A binder for this site must cover exposed hydrophobic side chains while accommodating the charges and backbone groups around them, on a surface made of helices, strands and loops. The target is an Lrp/AsnC family transcriptional regulator from Bacillota, and the binder is a helical minibinder of 64 residues.

Target sequence: MNKEFQMKLLSLIERDSKLSEAELAQMLACDTASVHAALTELENDQVICGYHTLINWDKVDPDSVTALVELRVTPQGGDGYNKIAEVIYQYPEVESLYLMSGAYDFLVMLREKNLKAISMFVSEKLAALDEVQSTTTYFTLIKYKEQGFPYMAPKKDRRMVVTP

Starting binder, the first lead: MSDDEVKGVTPEQREKIVDVLRPNEPKLLEMLERLIAEAEKNGETDARYIRLKRMYREVMGYFQ

Predicted structure:
Amino acid sequence: MNKEFQMKLLSLIERDSKLSEAELAQMLACDTASVHAALTELENDQVICGYHTLINWDKVDPDSVTALVELRVTPQGGDGYNKIAEVIYQYPEVESLYLMSGAYDFLVMLREKNLKAISMFVSEKLAALDEVQSTTTYFTLIKYKEQGFPYMAPKKDRRMVVTP
Amino acid sequence: MSDDEVKGVTPEQREKIVDVLRPNEPKLLEMLERLIAEAEKNGETDARYIRLKRMYREVMGYFQ
Repeated sequence: MNKEFQMKLLSLIERDSKLSEAELAQMLACDTASVHAALTELENDQVICGYHTLINWDKVDPDSVTALVELRVTPQGGDGYNKIAEVIYQYPEVESLYLMSGAYDFLVMLREKNLKAISMFVSEKLAALDEVQSTTTYFTLIKYKEQGFPYMAPKKDRRMVVTP
Repeated sequence: MSDDEVKGVTPEQREKIVDVLRPNEPKLLEMLERLIAEAEKNGETDARYIRLKRMYREVMGYFQ
């Protein structure tokens, strides 16, 4: 697959995954079959890992609490970090998992119904792991921007939220 | 405080929840109080406002 074509295709779908294959073909000046084959190849190669809809749950359902958890771990053996990651990322409550450079080893993003559920998950599924030395949990209070999409409009209508 | 959101936990579960919340509990409460006051001043009634109020009630229920 041509590198310039691949970069253009990925850039288009990253911003709008609802573009049809026919629309993509028109924008890329190719036939629909070429778009379909390219998307299939990119999906099979895990260049496209999946498709996701970003939802502002703060407009819909209050039972969507997120938290950021810092983990400090003691890896065992040469592949120790990957082994720990493989246990953690399988939980559907884990929205993100990153190996970090710094004072903690992993950053875990969780989503659950409420503080109770997050706290129980941290205690029973993360802190209980033998390799985990400590956890620190920060609850998300407001999401402003995620994956390049703002959750809130630019401040033109929110100018100066100040009492008096 | 909401009894519904605190009820139904065993003493062991409560201890685990408190251990998770305690390191940052003072700042969490301060920020929640500030954000709730701002939302109420602005007349906000959306799911975010309800979520912040519920989070506040949960924290208060575990520490009061």

Every structure here is predicted, and every binding outcome is computed from those structures rather than measured.

## Candidate 1

Where does E15K+L35E+A47P land relative to the starting design? Far below it in predicted binding. Binder Ala47 lies against the target from Asp58 to Pro62, with a backbone hydrogen bond to Asp58. Proline, which has no backbone NH, loses that bond and barely reaches the surface. Glu35 gives up leucine's packing on target Leu141 and Ile142, while position 15 has no steady contact either way. Both losses plausibly matter.

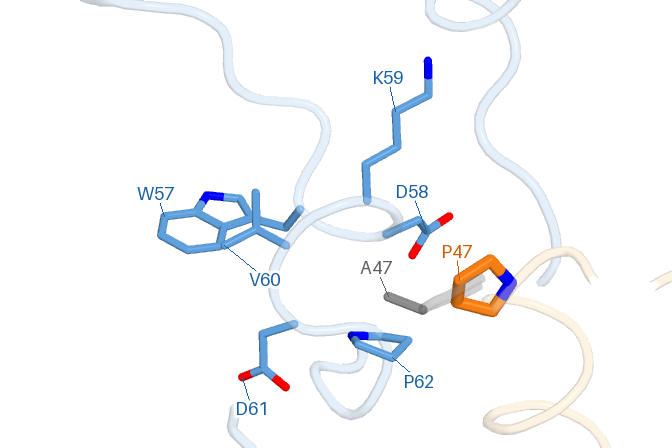
A47P beside target Trp57 to Pro62, with the old side chain gray, the new one orange and target residues blue. In every panel, a dashed line is a polar contact in that particular model; only those that persist from model to model count as bonds in the text.

## Candidate 2

Does M1D+M31Q+V59L raise, lower or preserve affinity? It raises predicted affinity, and becomes the current lead. Binder Gln31 rests on target Leu141 as methionine did, position 59 still only grazes target Leu115, and position 1 has no steady contact. The contacts do not explain the gain.

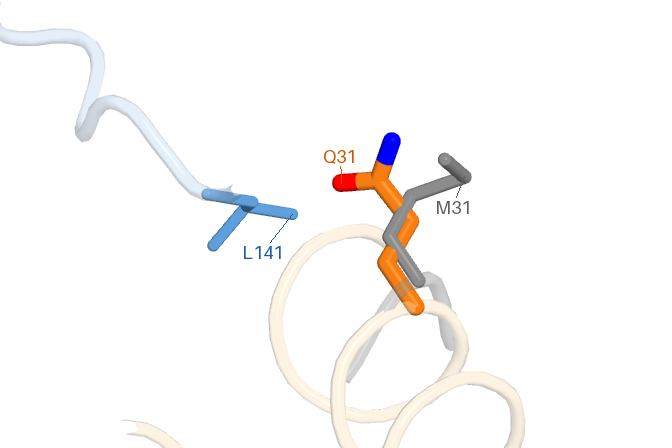
M31Q next to target Leu141.

## Candidate 3

True or false: I50R+L59K costs the binder some of its binding. True, and the predicted loss is large. Binder Ile50 packs on target Pro62, whereas arginine forms a salt bridge with target Asp61. Lys59 stays marginal, and binder Ala47 loses target Lys59 and Val60. An exposed ion pair may be poor payment for close packing.

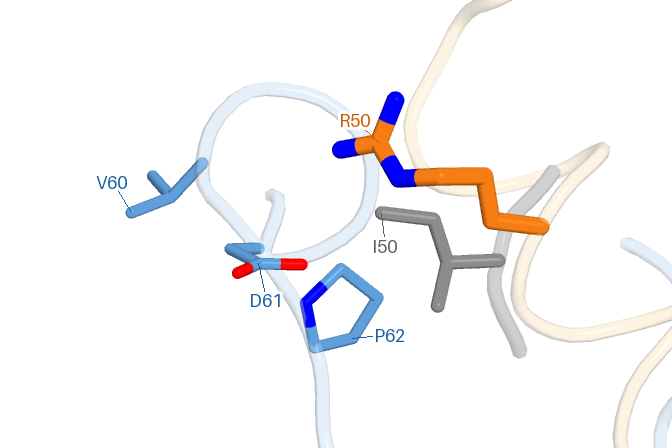
I50R with target Val60, Asp61 and Pro62.

## Candidate 4

How does D1Y+K16H+I50A compare with the current lead? It falls far below in the predictions. Binder His16 hydrogen-bonds to target Ser123, where lysine packed, and position 1 remains out of contact. Ala50 no longer reaches target Pro62, and binder Ala47 again loses target Lys59 and Val60, suggesting that Ile50 helps seat this end of the helix.

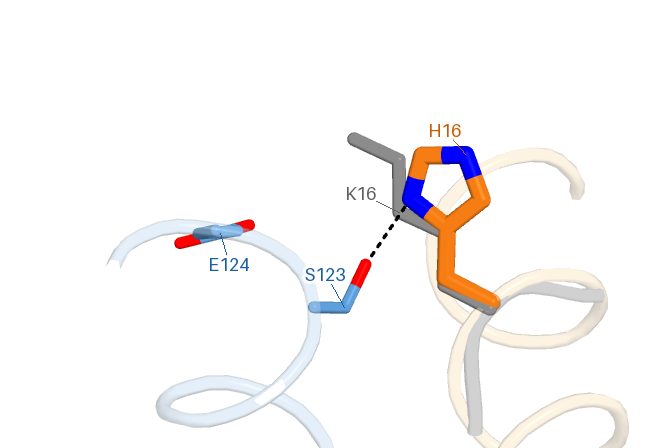
K16H near target Ser123 and Glu124.

## Candidate 5

Is I17V+L28T+I50V affinity-enhancing, affinity-reducing or neutral? Strongly affinity-reducing, as modelled. Binder Val17 keeps target Ser119 and Met120 but loses Lys116, and Val50 still meets target Pro62. Thr28, shorter and more polar than leucine, leaves target Phe139 and Leu141. That looks the likeliest cause, though all three side chains shrink together.

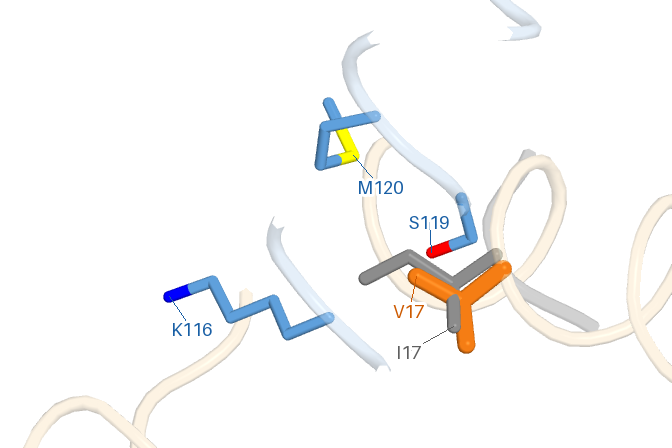
I17V facing target Lys116, Ser119 and Met120.

## Candidate 6

Is it true that E38A+R48L+R51K weakens binding? Yes, predicted binding drops. Binder Lys51 keeps arginine's salt bridge to target Asp58 and its packing on Pro62 and Val65, but its hydrogen bond moves from the target backbone at Leu141 to Ser64. Leu48 preserves the backbone bond to target Asp58, binder Ala47 loses its own, and position 38 has no steady contact. Charge alone may not reproduce arginine's reach and geometry.

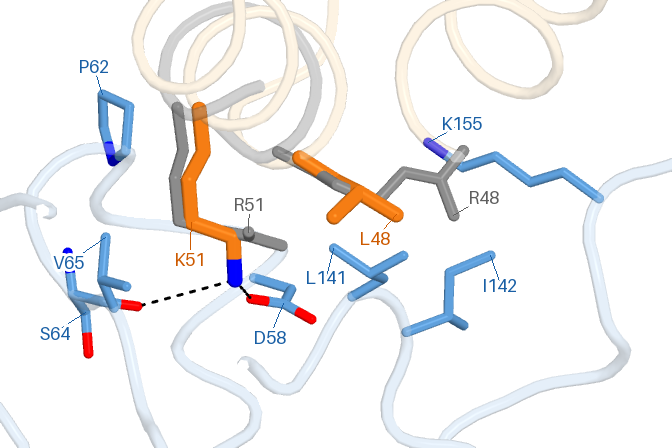
R51K and R48L among target residues including Asp58, Ser64 and Leu141.

## Candidate 7

Where does R48L+R51S+M55K stand against the current lead? Far below it, with no reliable binding pose predicted. Serine is too short and uncharged to replace binder Arg51, and lysine brings a charge where binder Met55 covers target Val65 and Leu115. Since Leu48 allows a pose in candidate 6, these two are the stronger suspects.

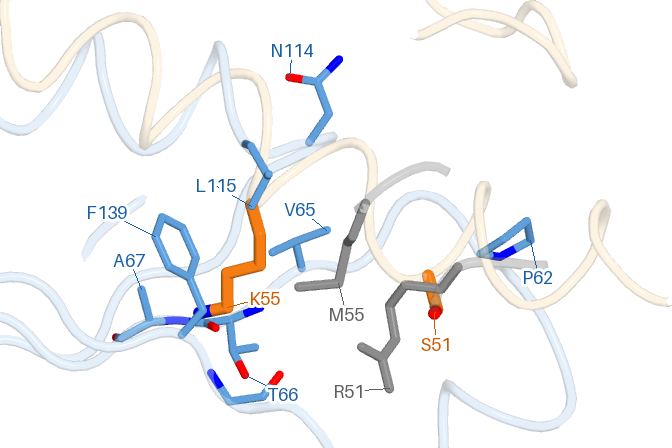
M55K and R51S laid onto the earlier design's pose, near target Val65, Leu115 and Phe139.

## Candidate 8

Which way does D46N+R51E+Y62D move affinity? Sharply down in the prediction, which cannot place the binder confidently. Binder Asp46 and Tyr62 only brush the target in the lead. Glu51 would put a negative charge beside target Asp58, plausibly turning a salt bridge into repulsion.

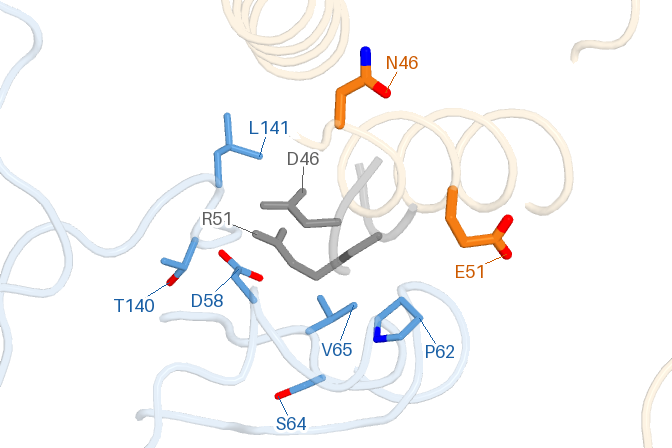
R51E and D46N laid onto the earlier design's pose, near target Asp58, Pro62 and Leu141.

## Candidate 9

True or false: S2A+G8N gives up some binding. False; predicted binding improves, and this becomes the current lead. Binder position 2 has no steady contact, and Asn8, like glycine, barely meets target Lys116. However, binder Glu5 gains a salt bridge to that lysine, so the mutations may act indirectly by settling the first helix.

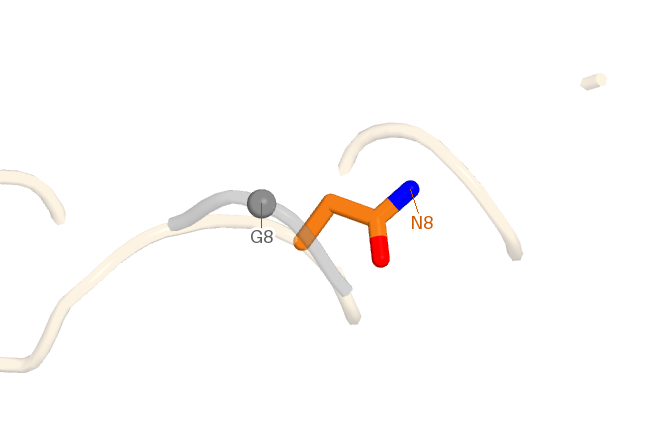
G8N, with no target residue close enough to be drawn.

## Candidate 10

Does E5I+V9T land above, below or level with the current lead? Above it in predicted binding, and both mutations carry forward. Binder Ile5 trades glutamate's salt bridges to target Lys113 and Lys116 for packing on Asn114 and Lys116. Thr9 hydrogen-bonds to target Lys116, where valine only packed. Lysine has a nonpolar stem and a charged tip, and this pair may suit both.

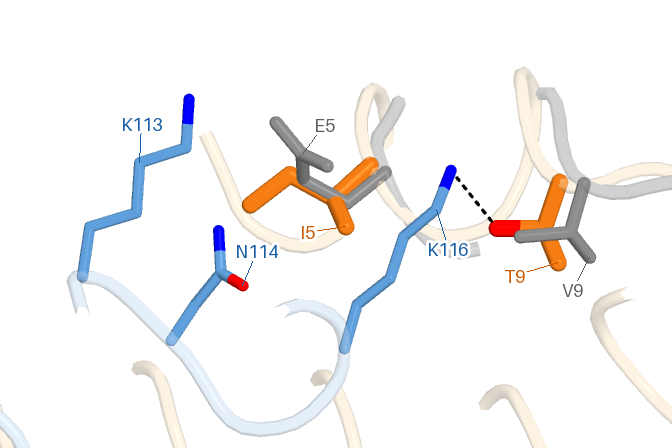
E5I and V9T with target Lys113, Asn114 and Lys116.

## Candidate 11

What does T9D+D46K do to affinity? It greatly reduces the computed affinity. Binder Asp9 turns the hydrogen bond with target Lys116 into a salt bridge, and Lys46 loses a faint contact with target Asp58. The pose shifts, with binder Ile5 leaving target Asn114, and binder Gln13 and Lys16 leaving target Met120. The new charge pairing apparently does not repay that lost packing.

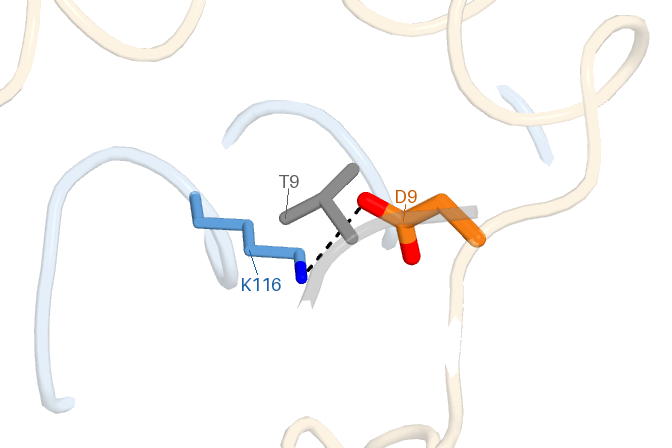
T9D beside target Lys116.

## Candidate 12

Would V20A+R48K+L59K cost the binder some of its hold? Yes, heavily; the prediction yields no dependable pose. Binder Val20 nests against target Ser119, Val122 and Thr137, where alanine would probably leave a gap. Lysine could keep the backbone bond at position 48, but Lys59 adds charge near target Leu115, as in candidate 3, so the cause is unresolved.

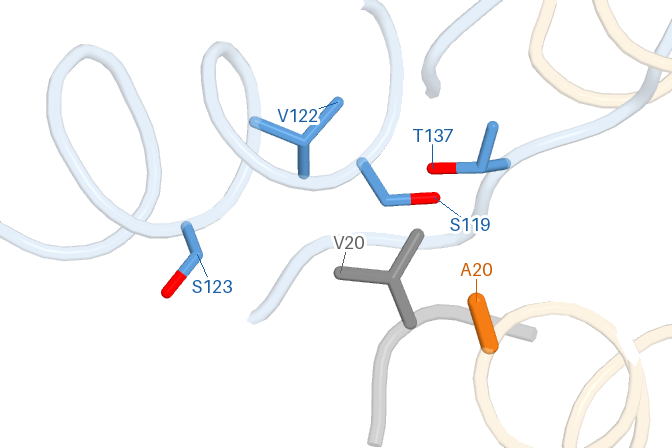
V20A laid onto the earlier design's pose, with target Ser119, Val122, Ser123 and Thr137.

## Candidate 13

Where does I17Q+A47F fall relative to the current lead? Far below it, and the predicted placement is uncertain. Glutamine puts a polar amide where binder Ile17 packs on target Lys116, Ser119 and Met120. Phenylalanine probably crowds the snug space that binder Ala47 occupies along target Asp58 to Pro62. Either could be responsible.

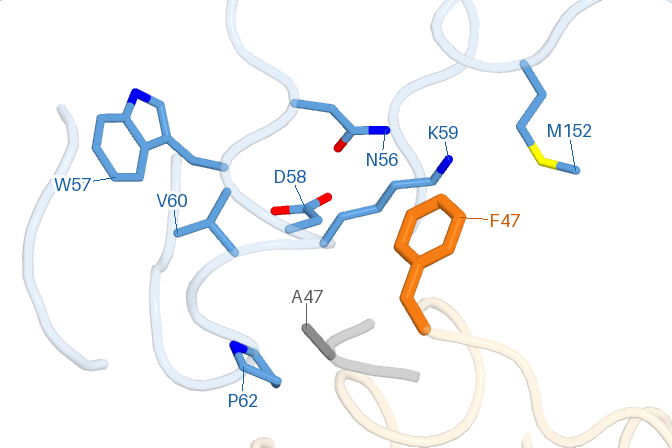
A47F beside target residues including Trp57, Asp58 and Pro62.

## Candidate 14

Is Q13M+L35N+L52A a gain, a loss or neutral for affinity? A large predicted loss. Binder Met13 packs on target Met120 as glutamine did. Asn35 loses target Ile142 and scarcely reaches Leu141, and Ala52 drops a slight contact with target Leu141. Binder Leu28 leaves it too, suggesting that the hydrophobic cover over this loop has thinned.

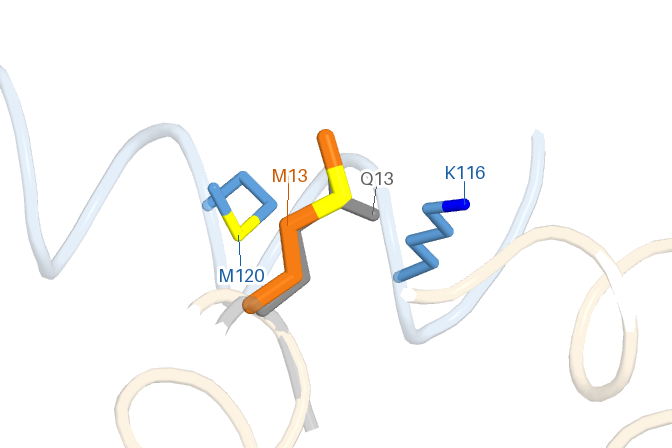
Q13M near target Lys116 and Met120.

## Candidate 15

True or false: L21Y+L28M+R48A sacrifices binding. True, by a wide predicted margin. Binder Tyr21 keeps target Phe139, adds Leu115 and Ser119, and hydrogen-bonds to the Leu115 backbone. Yet Met28 loses target Leu141, Ala48 retains only its backbone bond to target Asp58, and binder Asn24 loses target Thr137 and Tyr138. The larger ring may push its neighbours out of place.

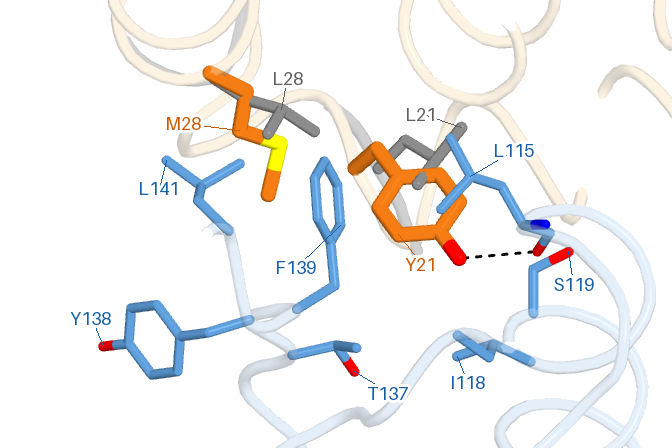
L21Y and L28M among target residues including Leu115, Ser119, Phe139 and Leu141.

## Candidate 16

How does L21E+L32E rank against the current lead? Far below it, with no trustworthy pose predicted. Binder Leu21 and Leu32 cover target Phe139 and Leu141, respectively. Glutamates would press charges against these nonpolar side chains, probably at a high cost in lost hydration.

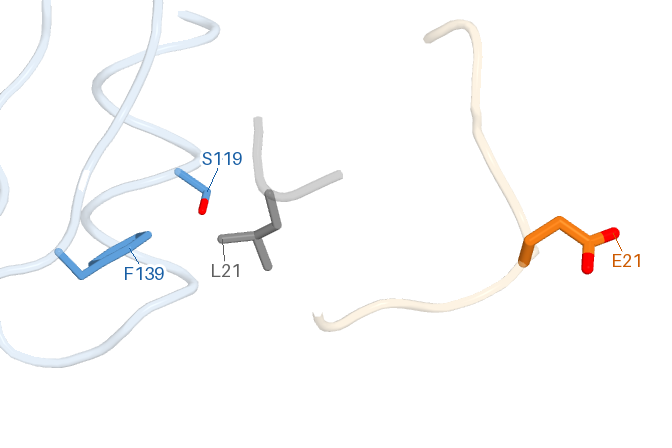
L21E laid onto the earlier design's pose, near target Ser119 and Phe139.

## What this target wants

The best design is candidate 10, carrying M1D+S2A+E5I+G8N+V9T+M31Q+V59L. Its predicted binding is far better than the starting design's, and its modelled interface is confident.

Final binder: DADDIVKNTTPEQREKIVDVLRPNEPKLLEQLERLIAEAEKNGETDARYIRLKRMYRELMGYFQ

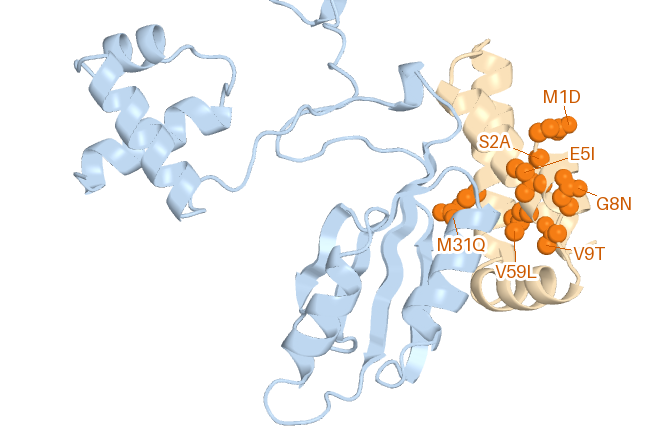
The final complex, with the target pale blue, the binder pale orange and side chains that differ from the start as orange spheres.

Because mutations come in groups, preferences at single positions are inferences. The predictions favor leucines at binder positions 21, 28, 32 and 35 over target Phe139, Leu141 and Ile142. They also favor binder Ile17 and Val20 against the target helix around Ser119, and binder Met55 on target Val65 and Leu115.

Along target Asp58 to Pro62, they favor a small binder residue with a free backbone NH at 47, isoleucine at 50 and arginine at 51. Around target Lys116, binder Ile5 and Thr9 supply packing and a hydrogen bond. Binder Asn24 and Glu58 anchor to the target backbone in the final model, though neither is varied.

The predictions argue against shrinking or charging the main hydrophobic contacts, putting proline or bulk at binder position 47, and accepting a new salt bridge at the expense of the surrounding fit.